The target was a bacterial GIY-YIG domain-containing protein: MHYVYLLKSEKDGLLYIGYTNDLKRRFAEHNSGLSKATKPRAPFQLVYYEAYKSRADALFREKNLKRYSRSYQELKKRVKGSI

The starting binder was this nanobody, numbered sequentially along its chain: QVQLVESGGGLVQAGGSLRLSCAASGRTSSILAMGWFRQAPGKEREFVAAITWKRGVTYYADSVKGRFTISRDNAKNTVYLQMNSLKPEDTAVYYCAALVAPFVDPLEENWYDYWGQGTQVTVSS

Computed backbone of the complex, before any changes:
Amino acid sequence: MHYVYLLKSEKDGLLYIGYTNDLKRRFAEHNSGLSKATKPRAPFQLVYYEAYKSRADALFREKNLKRYSRSYQELKKRVKGSI
Amino acid sequence: QVQLVESGGGLVQAGGSLRLSCAASGRTSSILAMGWFRQAPGKEREFVAAITWKRGVTYYADSVKGRFTISRDNAKNTVYLQMNSLKPEDTAVYYCAALVAPFVDPLEENWYDYWGQGTQVTVSS
């Protein structure tokens, strides 16, 4: 399975979106400081994820969430209690 | 629909100080963080410092830690970069940037939606 996931920084309260095919490993990497992009913002909570059979579908979803505020705003309405 | 105007650049001797300012206007209520990036001639643009708007959490590049201080004035929609103990390697064009995107990495330039035109900082030896 291919995952698009949201983390919330406990330090700054802002979100991070990522893609992975191994969510358990990738989340642990973010929290142990092994990811250069997120190391200064650790620790993180995993607040939401989506699973796709298709890698291409997961990557397309990640791109749309990152680029289009409407895509995120629609998701935010569905997951308000999680973020 | 956020405009950013930098000021405070110039020529300074090594060991000296400068204070950069960046005033934001337009739809400033959407700002989540502001940051400073710099580009030296022939080099890629690099992260310098960032501050988150709501919590005021600061981040610094290792090369400027202890010498530069980022701060904000929320009432004026302005961020400042106090640059102390300046070195010739700090010579660059400094860009202010604003992050309004819902998914944010304040250290990564690709997340910043709005950019100033840049201000030159030159540190002579």

All structures and binding effects described here were predicted by computer, and none was measured in a laboratory.

## Variant 1: Y59E and D105Q

The starting nanobody served as the first working design. Its CDR2 residue Y59 lay against the target's K11, D12, P40 and R41 and hydrogen-bonded to D12, while D105 in CDR3 only grazed the target's A37 and R41.

Together, Y59E and D105Q were predicted to impair binding and were dropped. The variant could not be placed reliably on the target. Glutamate may have been a poor substitute because it removed the ring and brought negative charge toward the target's D12.

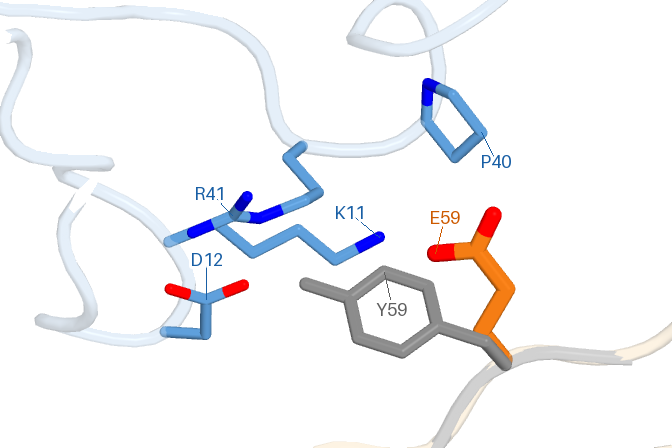
Y59E overlaid on the working design's pose, with the old side chain gray, the new one orange and target residues K11, D12, P40 and R41 blue. In every panel, a dashed line is a polar contact in that particular model; only those that persist from model to model count as bonds in the text.

## Variant 2: Y59K and F103R

Y59K replaced the same tyrosine, and F103R changed a CDR3 residue nestled among the target's L6, L15, I17, L65 and Y72.

The result was a predicted loss, with no dependable binding geometry. Burying a charged arginine in that largely hydrophobic patch was probably costly, although the missing tyrosine could also have mattered.

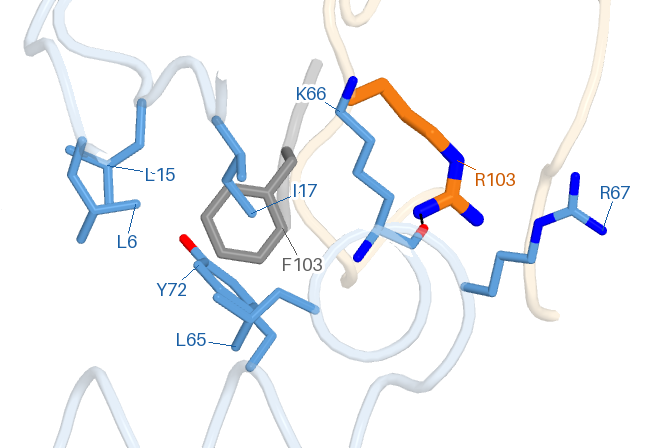
F103R with target residues L6, L15, I17, L65 and Y72.

## Variant 3: R55Q and Y59Q

The binder's R55, in CDR2, hydrogen-bonded to the backbone of the target's E10 and rested against D12. R55Q and Y59Q thus changed two residues holding the same target loop.

This variant was inferior by the score, and its position was uncertain. Glutamine can form hydrogen bonds, but it lacks arginine's charge and tyrosine's broad face, either of which may have helped beside the target's acidic D12.

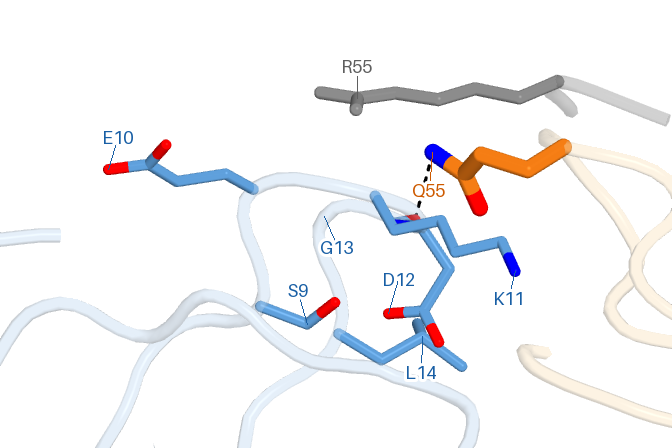
R55Q beside the target segment from S9 to L14.

## Variant 4: R55Y and V104K

R55Y put a ring in place of that loop-binding arginine. V104K altered a CDR3 residue that touched the target's L14 and hydrogen-bonded through its backbone to the target's R41.

The pair was predicted to destabilize the complex. No trustworthy contacts emerged, but lysine seemed ill-suited to a site between a leucine and a positively charged arginine.

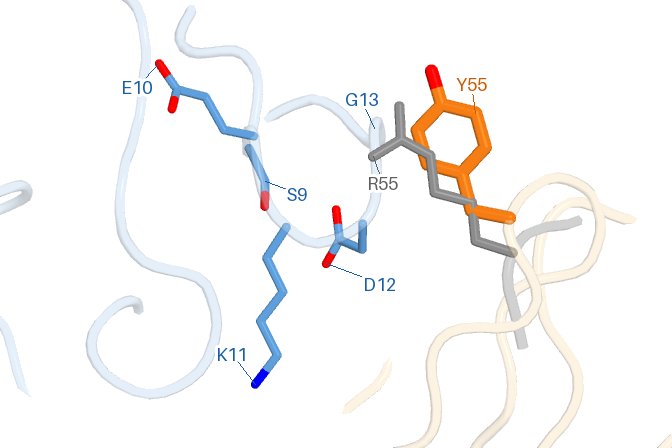
R55Y with target residues S9 through G13.

## Variant 5: T52K and Y59F

T52K lengthened a CDR2 side chain that only brushed the target's D12 and L14. Y59F kept the binder's aromatic ring but removed its hydroxyl.

These substitutions were predicted to be deleterious and left the pose unresolved. Phenylalanine cannot make tyrosine's side-chain hydrogen bond, which offered one explanation. Crowding by the new lysine offered another.

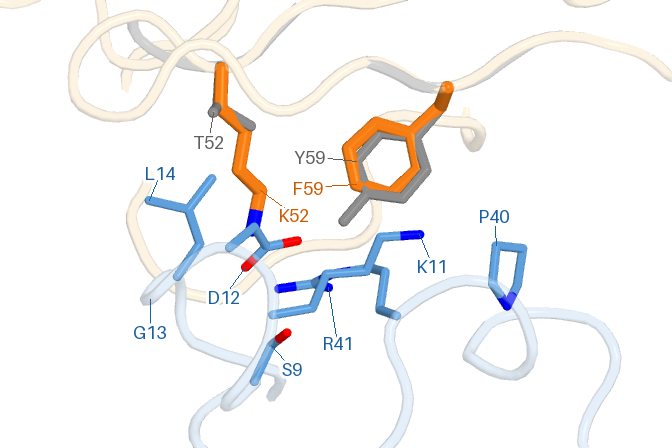
Y59F and T52K overlaid on the working design's pose, near target residues K11, D12, L14, P40 and R41.

## Variant 6: R55N and V57F

The binder's V57 sat against the target's K11 and D12, on the loop also held by the binder's R55. V57F enlarged one side chain while R55N shortened the other.

A predicted loss followed, without a reliable model of the interface. Asparagine may have fallen short of the target's E10 backbone, or phenylalanine may have needed too much room.

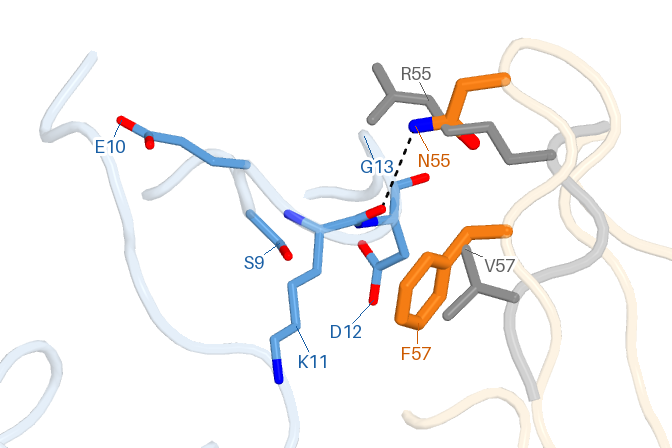
R55N and V57F beside target residues E10, K11 and D12.

## Variant 7: T52E and R55K

T52E placed an acid at the binder position that skimmed the target's D12 and L14. R55K preserved the positive charge facing the target's E10 and D12.

The combination was predicted to impair binding. Its arrangement on the target was unclear, so repulsion between the new glutamate and the target's D12 was only a plausible cause.

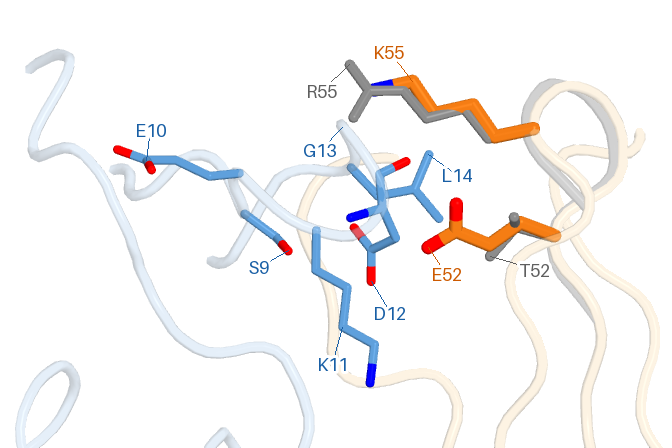
R55K and T52E overlaid on the working design's pose, with target residues S9 through L14.

## Variant 8: Y59H and V104I

Y59H offered a smaller ring to the target's K11, D12, P40 and R41. V104I added a carbon to the side chain touching the target's L14.

By the score, this variant was inferior, and no convincing pose was found. Histidine may not have reproduced tyrosine's reach, or isoleucine may have crowded its neighbors.

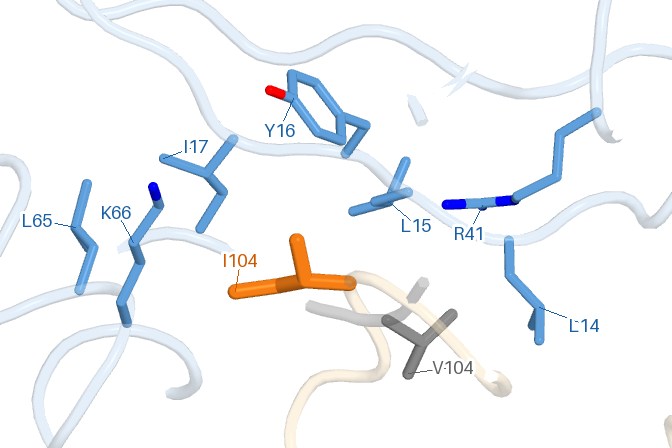
V104I with target residues L14, L15, I17 and R41.

## Variant 9: Y59S and L107I

The binder's L107, in CDR3, shared contact with the target's P40 with the binder's Y59. L107I shifted the leucine's branch point, and Y59S swapped the tyrosine for a short alcohol.

The pair was predicted to be deleterious, with contacts too uncertain to interpret. Serine retained a hydroxyl but probably could not span the gap that the ring had filled.

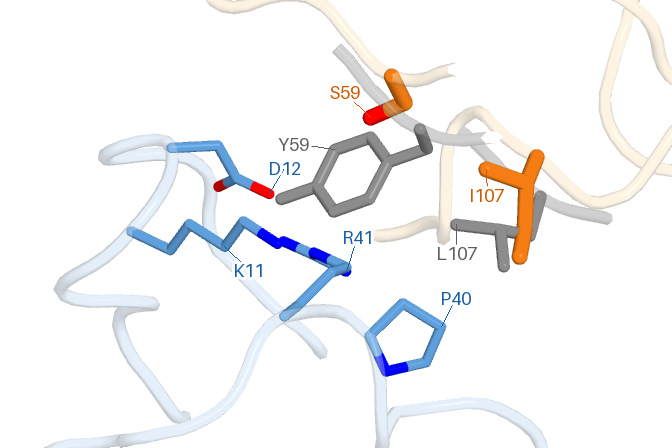
Y59S and L107I with target residues K11, D12, P40 and R41.

## Variant 10: T52N and P106L

T52N changed the binder's light contact with the target's D12 and L14. P106L replaced a CDR3 proline that leaned on the target's R41.

This variant was predicted to destabilize the complex, so the starting nanobody remained the working design. The pose was indeterminate, but proline restricts the backbone, and removing it might have loosened CDR3.

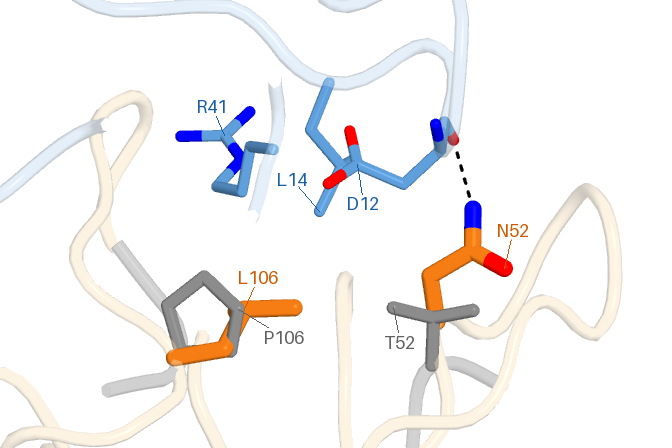
T52N and P106L with target residues D12, L14 and R41.

## Variant 11: R55K and P102R

R55K returned beside the target's E10 and D12, now with P102R, at a CDR3 position touching the target's Y72.

The substitutions were predicted to be neutral and were not carried forward. The binder's K55 still met the target's D12 but lost the hydrogen bond to E10, while the binder's R102 maintained contact with Y72. That bond was apparently dispensable here, unless the two effects canceled. The result also cast suspicion on T52E in variant 7.

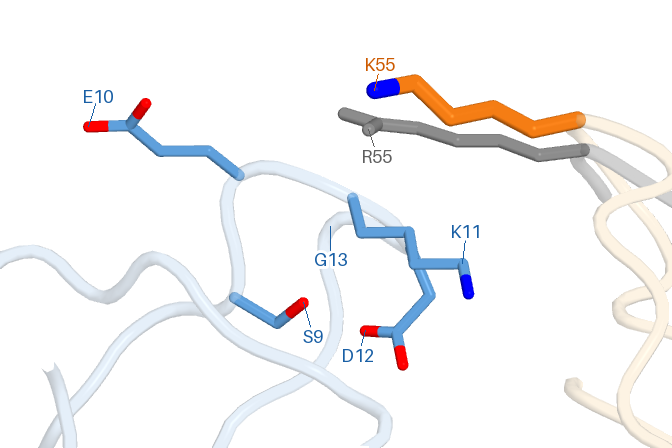
R55K beside target residues S9 through G13.

## Variant 12: F103I and V104T

F103I put a smaller, branched hydrophobe against the target's L6, L15, I17, L65 and Y72. V104T exchanged a methyl group for a hydroxyl beside the target's L14 and R41.

The outcome was a large predicted gain, and this variant became the working design. The binder's I103 kept those hydrophobic contacts except L65. Its neighbor T104 retained valine's interactions and added a backbone-to-backbone hydrogen bond with the target's L15. In CDR1, L32 also gained contact with the target's L14.

Because the new bond involved backbone atoms rather than threonine's hydroxyl, a closer seating of CDR3 was a likely explanation. Neither substitution could be credited alone.

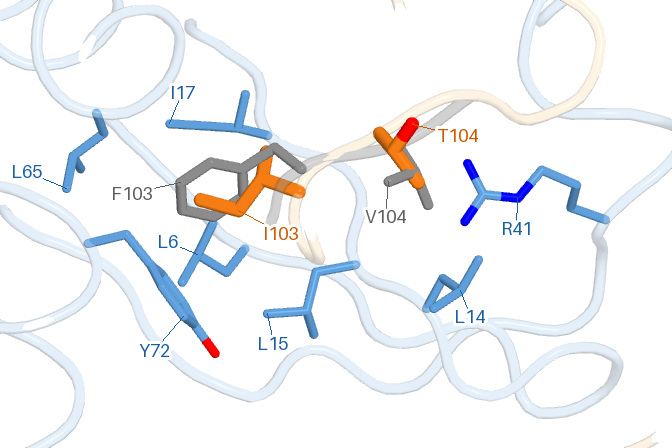
F103I and V104T with target residues L6, L14, L15, I17, R41, L65 and Y72.

## Variant 13: R55S and P106M

In the new working design, R55 hydrogen-bonded to the backbones of the target's E10 and K11 and lay against D12, while the binder's P106 still met the target's R41. R55S and P106M replaced both.

They were predicted to impair binding severely and were discarded. The binder's S55 scarcely reached the target's D12, and M106 contacted the target's D12 and L14 instead of R41. The binder's I103 also lost the target's L6, suggesting that the disturbance had spread along CDR3.

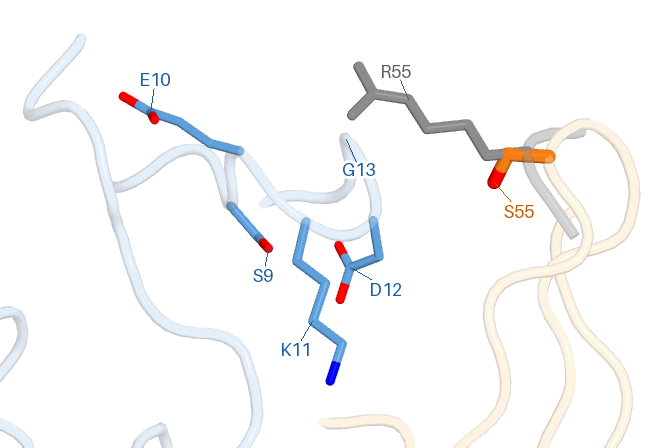
R55S with target residues S9 through G13.

## Variant 14: V57T and L107M

V57T introduced a hydroxyl where valine touched the target's K11 and D12. L107M supplied a longer, more flexible side chain where leucine met the target's P40.

This pair was predicted to be beneficial and joined the working design. The binder's T57 kept its contacts and hydrogen-bonded to the target's K11 backbone, and M107 reached the target's R41 as well as P40. The binder's R55 gave up its own bond to K11 and gained contact with the target's G13. Either substitution may have helped by extending an existing contact with little added bulk.

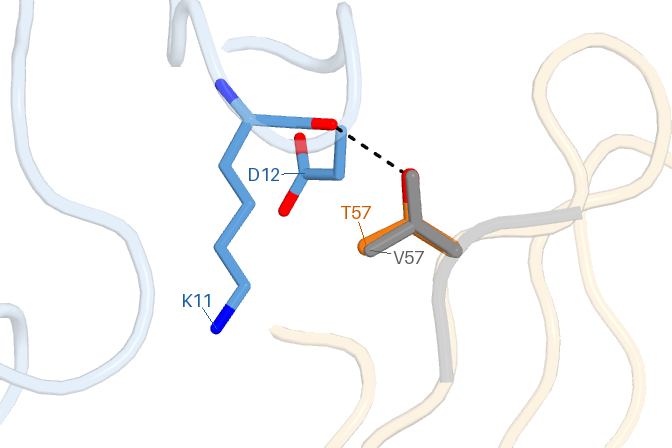
V57T with target residues K11 and D12.

## Variant 15: Y59W and M107Y

Y59W enlarged the ring that hydrogen-bonded to the target's D12, and M107Y introduced another aromatic group. Both old residues touched the target's P40 and R41.

The predicted loss was large, and the working design stayed unchanged. No credible pose emerged. Two bulkier side chains may have competed for the same surface, or tryptophan may have missed tyrosine's hydrogen bond.

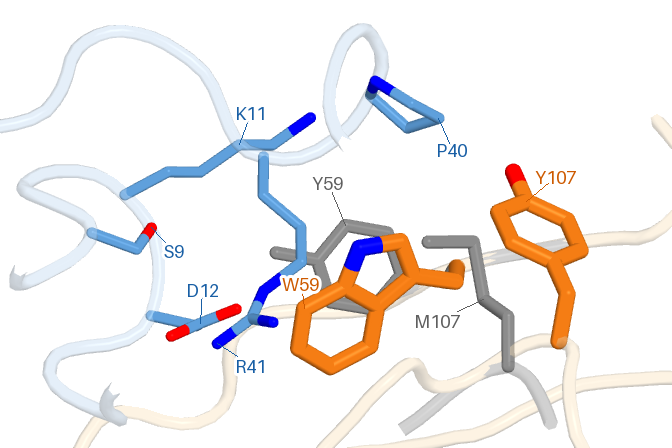
Y59W and M107Y overlaid on the working design's pose, with target residues K11, D12, P40 and R41.

## Variant 16: R55Y and T104I

R55Y removed a positive charge near the target's similarly charged K8, at a position contacting E10, D12 and G13. T104I replaced the threonine that touched the target's L14 and made backbone hydrogen bonds to L15 and R41.

The variant was predicted to destabilize the complex greatly and was set aside, its geometry unresolved. Any relief of charge repulsion was apparently outweighed, perhaps by lost arginine contacts or a poorer CDR3 fit.

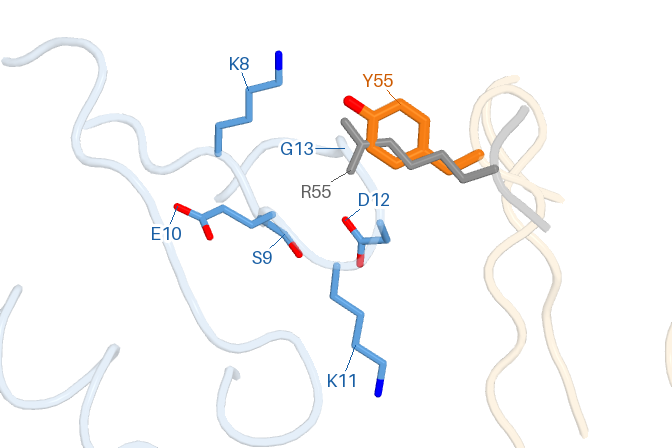
R55Y with target residues K8 through G13.

## What the predictions favor

The best design overall came from variant 14 and carried V57T, F103I, V104T and L107M. It was far superior to the start by the score, and its interface was modeled with confidence.

Its sequence was: QVQLVESGGGLVQAGGSLRLSCAASGRTSSILAMGWFRQAPGKEREFVAAITWKRGTTYYADSVKGRFTISRDNAKNTVYLQMNSLKPEDTAVYYCAALVAPITDPMEENWYDYWGQGTQVTVSS

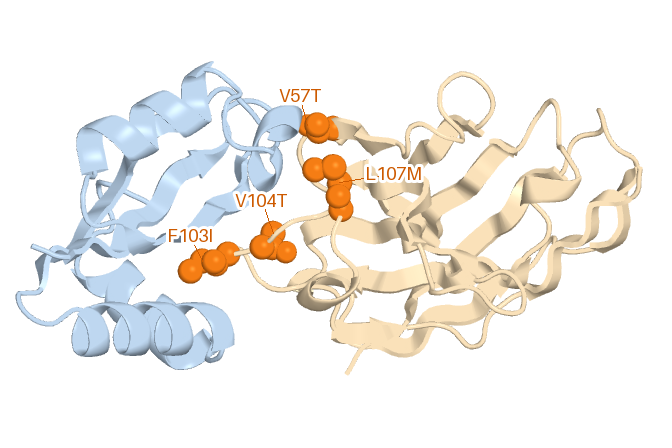
The final complex, with the target pale blue, the binder pale orange and side chains that differ from the start shown as orange spheres.

In CDR3, the predictions favored hydrophobic I103 against the target's L6, L15, I17, L65 and Y72, paired with compact T104 beside the target's L14. In the final model, the backbones of the binder's P102 and T104 both hydrogen-bonded to the target's L15. The binder's rigid P106 and flexible M107 covered the target's P40 and R41 patch, while its L32 and W111 touched the target's L14 and K66, respectively.

In CDR2, they favored hydrogen-bond donors facing the target loop from E10 to D12: a long, positive side chain at 55, a small threonine at 57 and tyrosine at 59. Every variant that replaced Y59 was inferior, although each carried a second substitution.

With that caveat about paired changes, the predictions argued against a positive charge at binder position 103, lysine or isoleucine at 104, uncharged residues at 55, bulky rings at 57 or 107, and replacing T52, Y59 or P106. They favored modest changes in shape that preserved the hydrophobic contacts and added hydrogen bonds to the target's backbone.